User: The target is a CHRD domain-containing protein from Stigmatella: MKMNRFLLAAVPALALVACGGSSEFTASLTGAAVRPEPVTTNGSGNVTVKLDGNTLEVSGRFTQLASNVSAARLRGPADENTTAEPLCLLGAPQATSGTLTLGSGPGSCREFTPSDAQAADLENGRWYVTLESRTRENGEVRGQLRKKE
The starting minibinder is: SQEEEDEEEEEMLEDYEYEIDHHGKKQSPAQRAGMYNFLQNLQQELKGQGNKKAMKMIKKLMKKLKALN

Backbone model:
């Protein structure tokens, strides 16, 4: 009934002062966006990342991955035509559909603080999200994070 | 709670609307097809679950994506 619609990625809405204390970025995840070769899949998703000061907040939903998602990762810097190293782990949902819930522990995006250069990369659309699945260990779907204005 | 879930669904769809409105034309037809597929899957998932606003938004967004092709 309701557990699969549940999103827990709420970070307190700190009413930080003025002058853009936080920014929001969205990505649509498709197989066609995977590099170096696109992936044909019915899998898809959507991810929102909010950078509130130095803290990342992440929420997202995915559906119809061809096999269980073993890892969801932020990666950068890269434009939509190339690939990059992982920045941090969003989660390991072990499902073909569901919501993304930030995990904790070493390497997690919950414990990741972007450098100024990395934050600039995010601002300029050079971060992306991948969902890696058992049959597509290098990524089944991908999307660039673009700033919501 | 149901109210919180409905709000989260609606917020996600507002973000998706932003993607379509501001970036949809820059994406390839294959990427837009994937976005459409996401909306179709979500439509089936939410069917009959009572969030009429979300269902209305999904239908609107599917039309917007089709119009970009």
């Amino acid at each position: 009934m309701k557990m699969n619609r549940f999103l827990l990625a709420a970070v307190p809405a700190l009413a930080l002062v003025a002058c853009g204390g936080s920014s929001e970025f969205t990505a649509s995840l498709t197989g066609a966006a995977v590099r170096p070769e696109p992936v044909t899949t019915n899998g898809s998703g959507n991810v929102t990342v909010k950078l509130d000061g130095n803290t990342l907040e992440v929420s997202g939903r995915f559906t119809q991955l061809a096999s269980n998602v073993s890892a969801a990762r932020l990666r950068g810097p890269a434009d939509e035509n190339t690939t990059a190293e992982p920045l941090c782990l969003l989660g390991a949902p072990q499902a073909t559909s569901g919501t993304l819930t930030l995990g904790s522990g070493p390497g997690s995006c919950r414990e990741f603080t972007p450098s100024d250069a990395q934050a600039a990369d995010l601002e300029n659309g050079r971060w992306y999200v991948t969902l890696e699945s058992r049959t597509r260990e290098n990524g089944e779907v991908r999307g660039q994070l673009r700033k919501k204005e | 709670s149901q109210e919180e879930e409905d709000e989260e669904e609606e917020e996600m769809l507002e973000d998706y609307e932003y993607e379509i409105d501001h970036h949809g034309k820059k994406q390839s037809p294959a990427q837009r097809a994937g976005m459409y597929n996401f909306l179709q899957n979500l439509q089936q998932e939410l069917k009959g679950q009572g969030n009429k606003k979300a269902m209305k938004m999904i239908k609107k967004l599917m039309k917007k994506l089709k119009a970009l092709n």
Where do they meet?

Advisor: Two binder helices lie across target strands that include T26, S28, N46 and R61. The target's A32 and A33 and its tail, R146 to E149, border the site. All structures and binding effects here are computed rather than measured.

User: The first step is E9->W/M12->Y/Y18->R, in helix 1. Binder E9 grazes target R61, M12 grazes N46 and R61, and Y18 rests on K148 and E149, hydrogen-bonding to the latter's backbone. Would you expect this to help?

Advisor: No, it should greatly hinder engagement, and no reliable binding pose emerges. Losing the ring against the target's tail may matter, but the substitutions cannot be separated.

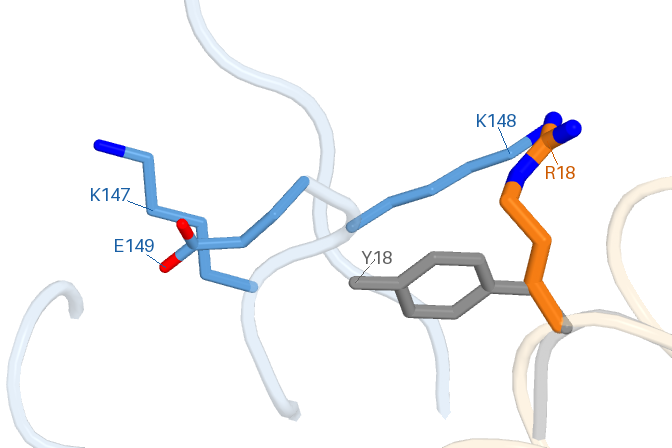
Y18->R is overlaid on the starting pose near target K148 and E149, with the old side chain gray, the new one orange and target residues blue. In every panel, a dashed line is a polar contact in that particular model; only those that persist from model to model count as bonds in the text.

User: Binder E8 has no steady contact, while in helix 2, A30 skims target A32 and G34 skims T30 and S44. Is E8->D/A30->E/G34->Q predicted to bind more poorly, as my colleague thinks?

Advisor: Yes, far more poorly, with no dependable pose predicted. Larger side chains at binder positions 30 and 34 may crowd the target.

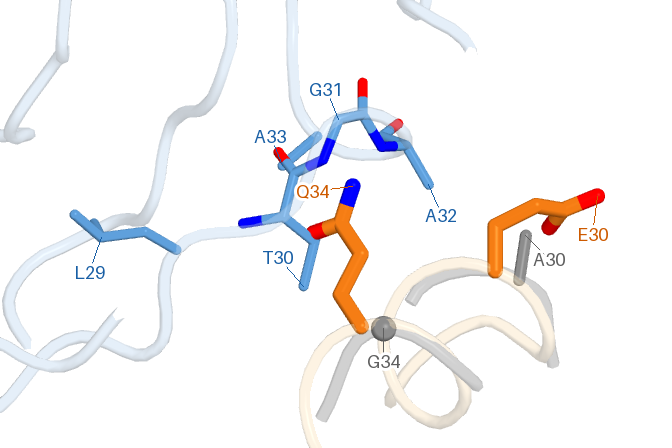
A30->E/G34->Q is overlaid on the starting pose near target T30 and A32.

User: Binder M35 lies against target S28, with binder E8 and M12 as before. What does E8->T/M12->R/M35->H do to affinity?

Advisor: It sharply reduces predicted affinity and leaves the placement uncertain. Arginine near target R61 could be repelled, though any of the three might be responsible.

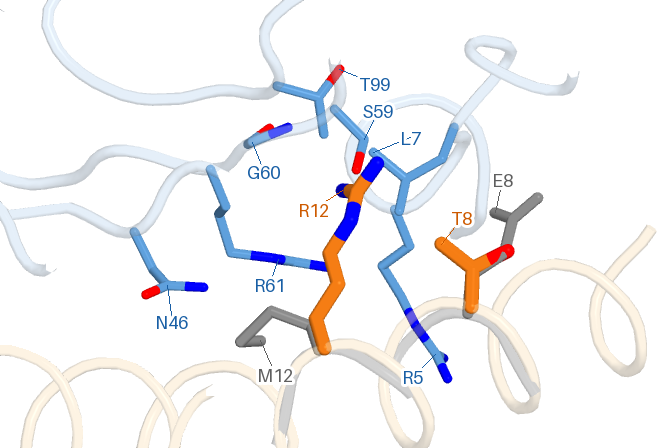
E8->T/M12->R is overlaid on the starting pose near target N46, G60 and R61.

User: Binder F38, in helix 2, covers target S44, G45, N46, R61 and T63. Does F38->Y make a better or a worse binder?

Advisor: A much worse one in the prediction, without a credible pose. This patch may have no room for the added hydroxyl.

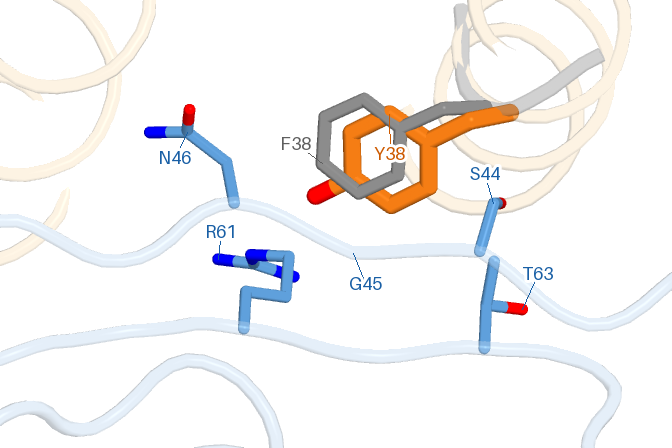
F38->Y is overlaid on the starting pose near target S44, G45 and R61.

User: Binder H23 meets target R146, N41 meets T63 and hydrogen-bonds to Q64, and E8 has no steady partner. How does E8->Y/H23->Y/N41->A stack up against the start?

Advisor: It is predicted to be ahead, and becomes the running best. Binder Y8 hydrogen-bonds to target G60's backbone, Y23 keeps the R146 contact, and A41 only brushes T63 and Q64. Binder E19 also gains contact with target S28, and Q31 with A33. The new hydrogen bond may help, but no substitution earns individual credit.

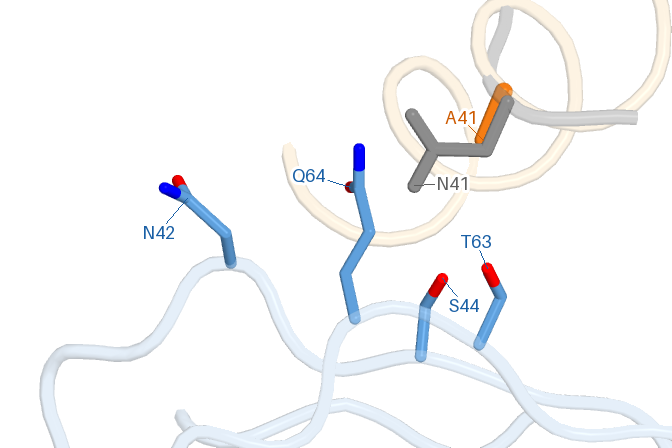
N41->A is shown with target T63 and Q64.

User: Binder D15, in helix 1, touches target T26, hydrogen-bonds to T48 and forms a salt bridge with K148, but sits near the like-charged E24. Which should bind more tightly, D15->T or the running best?

Advisor: The running best is predicted to, by far, and the variant has no settled pose. The salt bridge probably outweighs any repulsion from target E24.

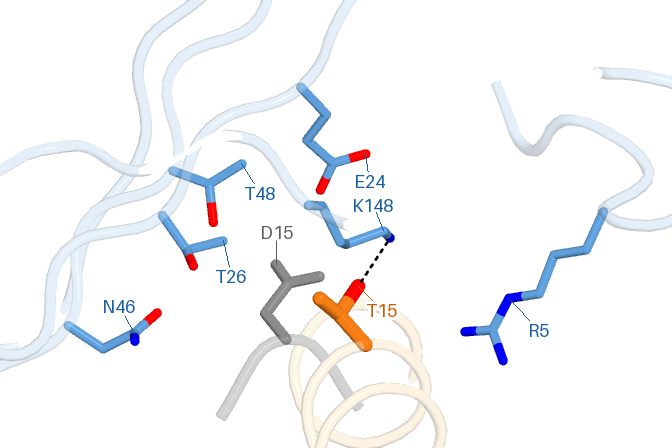
D15->T is shown with target E24, T48 and K148.

User: Binder Q31, in helix 2, lies against target A32 and A33. Would you expect Q31->V to help?

Advisor: Yes, it should help, and it is carried forward. Valine touches the same alanines, while binder F38 regains contact with target R61 and binder Y16 loses target S28. A compact nonpolar side chain plausibly suits those methyl groups better than an amide does.

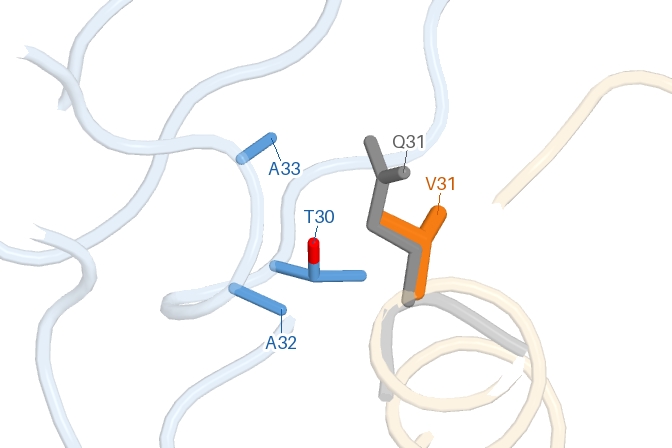
Q31->V is shown with target A32 and A33.

User: Binder Y16, in helix 1, still rests on target N46. My colleague expects Y16->L to weaken binding. Do you agree?

Advisor: No, predicted binding is stronger, making this the running best. Leucine only grazes target S28 and N46, so the contacts do not explain the gain. Less bulk might let the helix settle better.

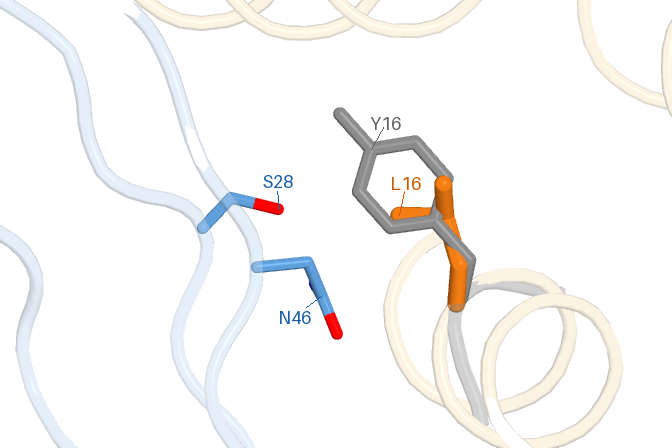
Y16->L is shown with target S28 and N46.

User: Binder Y8 now touches target S59 and T99 as well as bonding to G60. D15 still pairs with target K148, and V31 covers the alanines. What does Y8->D/D15->L/V31->L do to affinity?

Advisor: Computed affinity falls steeply, with no trustworthy pose. Removing both a ring and a salt bridge is a likely cause, though each substitution's share is unknown.

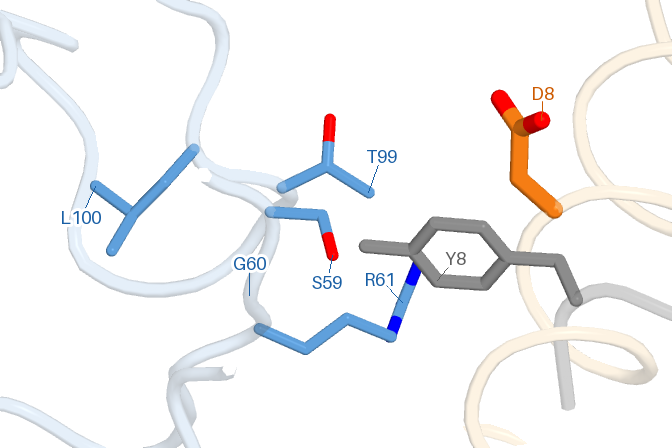
Y8->D is shown with target S59, G60 and T99.

User: Binder F38 now sits on target S44, G45, N46 and R61. Is F38->D better or worse?

Advisor: Far worse, as modelled, with no clear placement. Despite target R61 nearby, a short acid probably cannot replace the ring's broad packing.

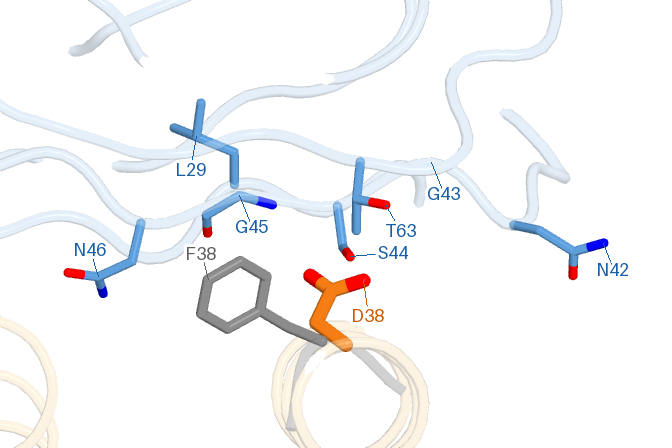
F38->D is overlaid on the running best's pose near target S44, G45 and N46.

User: Binder A41, in helix 2, lightly contacts target T63 and Q64. How does A41->Y stack up?

Advisor: Far behind the running best in predicted binding. Tyrosine presses against both residues, but binder Y8 loses target T99 and binder E19 loses its packing against target S28. The added bulk may shift the whole binder.

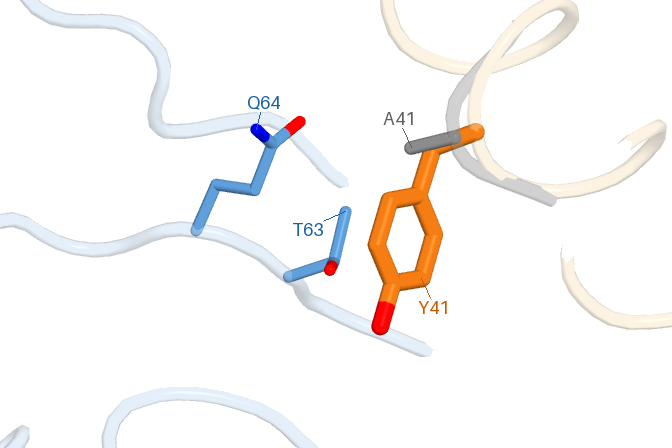
A41->Y is shown with target T63 and Q64.

User: Binder L16 just reaches target S28 and N46. Which should bind more tightly, L16->N or the running best?

Advisor: The running best, by a wide predicted margin, as the variant finds no reliable pose. Asparagine is close to leucine in size, which suggests that nonpolar character matters here.

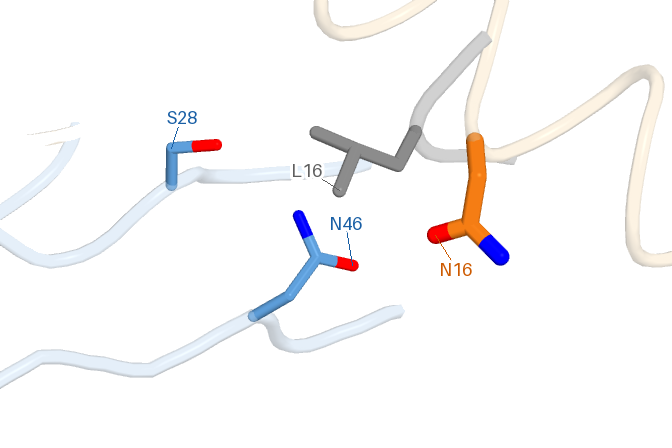
L16->N is overlaid on the running best's pose near target S28 and N46.

User: The ring of binder F38 spans target S44, G45, N46 and R61. Would you expect F38->N to help the binder engage?

Advisor: No, it should hinder engagement severely, and no convincing pose is predicted. A neutral amide falls short as the acid does, so charge alone is unlikely to be the trouble. The patch seems to need a nonpolar ring.

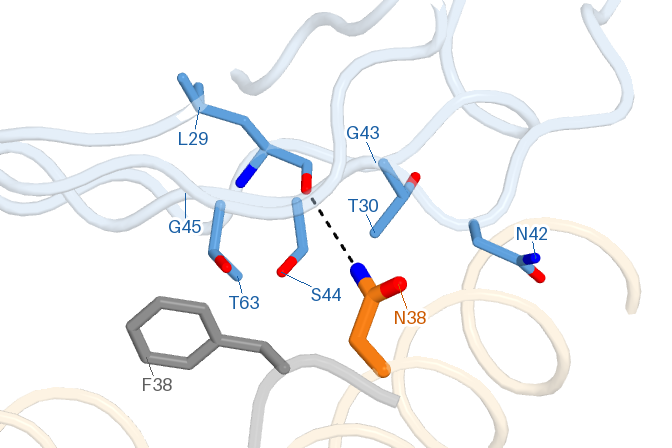
F38->N is shown with target S44, G45 and T63.

User: Binder E9, in helix 1, now forms a salt bridge with target R61. My colleague expects E9->I to bind more poorly than the running best. Is that so?

Advisor: Yes, the prediction agrees with your colleague. Isoleucine scarcely reaches target R61, and binder E5 takes up a salt bridge with it, apparently without making up the loss.

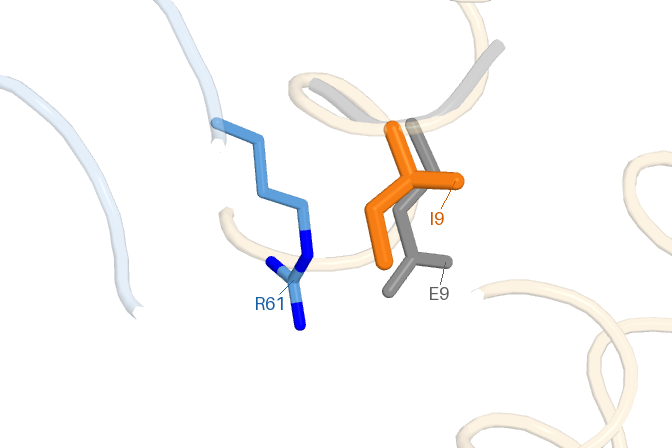
E9->I is shown with target R61.

User: Binder L16 makes only light contact with target S28 and N46. What does L16->M do to affinity?

Advisor: It leaves predicted affinity about the same, so the running best keeps leucine. Methionine lies more fully against target N46, to no evident benefit. Both side chains are nonpolar and slimmer than tyrosine, which may be what this position needs.

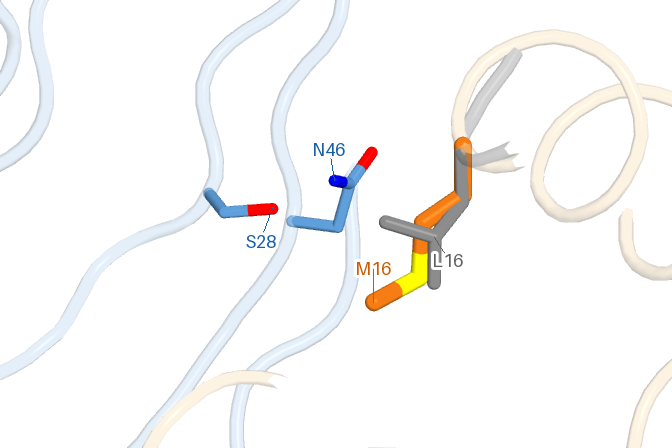
L16->M is shown with target S28 and N46.

User: Binder E19, in helix 1, rests against target A27 and S28, and hydrogen-bonds to N46 and to both the side chain and backbone of S28. Does E19->I make a better or a worse binder?

Advisor: A far worse one, as computed. Isoleucine touches target T26 and R146 instead, and binder Y23 loses a hydrogen bond to the backbone of target K147. A hydrocarbon side chain cannot replace glutamate's hydrogen bonds, which probably accounts for the drop.

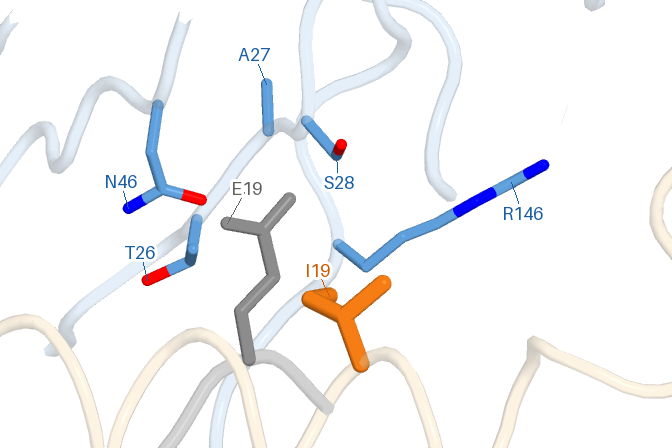
E19->I is shown with target T26, S28, N46 and R146.

User: Binder Y23 lies against target R146 and bonds to K147's backbone. In helix 2, binder F38 covers the patch around target G45, and binder L42 touches target R61. How does Y23->T/F38->W/L42->W stack up against the running best?

Advisor: It is predicted to be far behind, with no dependable placement. Two tryptophans may overcrowd the area around target R61, and threonine may not reach the target's tail, but this step cannot tell those effects apart.

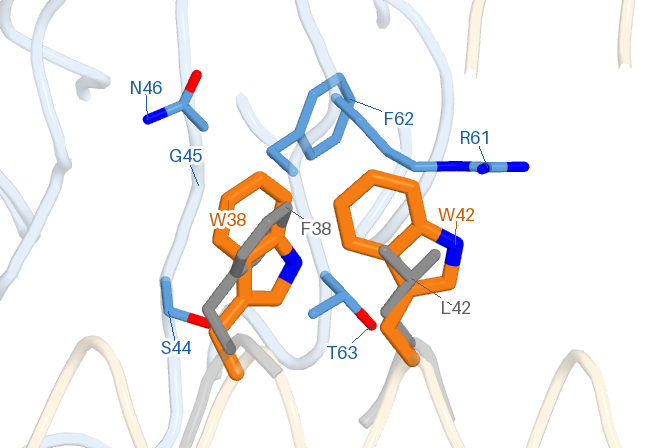
F38->W/L42->W is overlaid on the running best's pose near target G45, N46 and R61.

User: Which design ranks highest overall?

Advisor: The one carrying E8->Y/Y16->L/H23->Y/Q31->V/N41->A. It is predicted to bind far better than the start, and its interface is modelled with confidence.

Its sequence is: SQEEEDEYEEEMLEDLEYEIDHYGKKQSPAVRAGMYNFLQALQQELKGQGNKKAMKMIKKLMKKLKALN

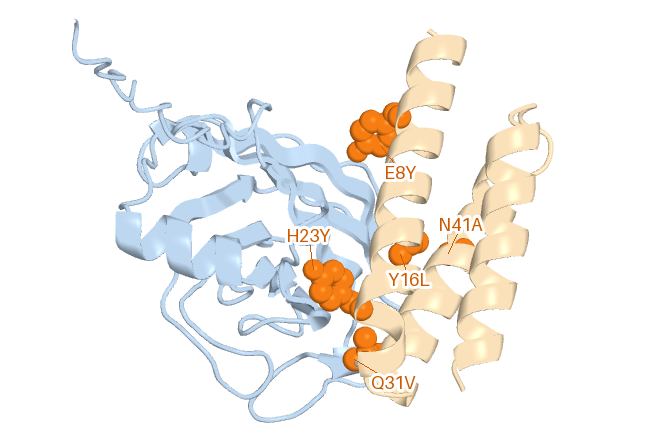
The final complex shows the target in pale blue and the binder in pale orange, with side chains that differ from the start as orange spheres.

User: What does this target want from a binder?

Advisor: On helix 1, the predictions favor acids with specific partners: binder E9 for target R61, D15 for target T48 and K148, and E19 for target S28 and N46. Binder position 16 does best with a medium nonpolar side chain, leucine or methionine. Tyrosines flank these, with binder Y8 by target G60 and binder Y18 and Y23 along the target's tail, though none is tested alone.

On helix 2, they favor phenylalanine at 38 over target S44, G45, N46 and R61, and valine at 31 against target A32 and A33. Alanine at 41 is far preferable to tyrosine, even though it touches less. They argue against removing those acids, placing a small polar residue at 16, adding bulk at 41, or replacing binder F38, where even one extra hydroxyl carries a large predicted cost.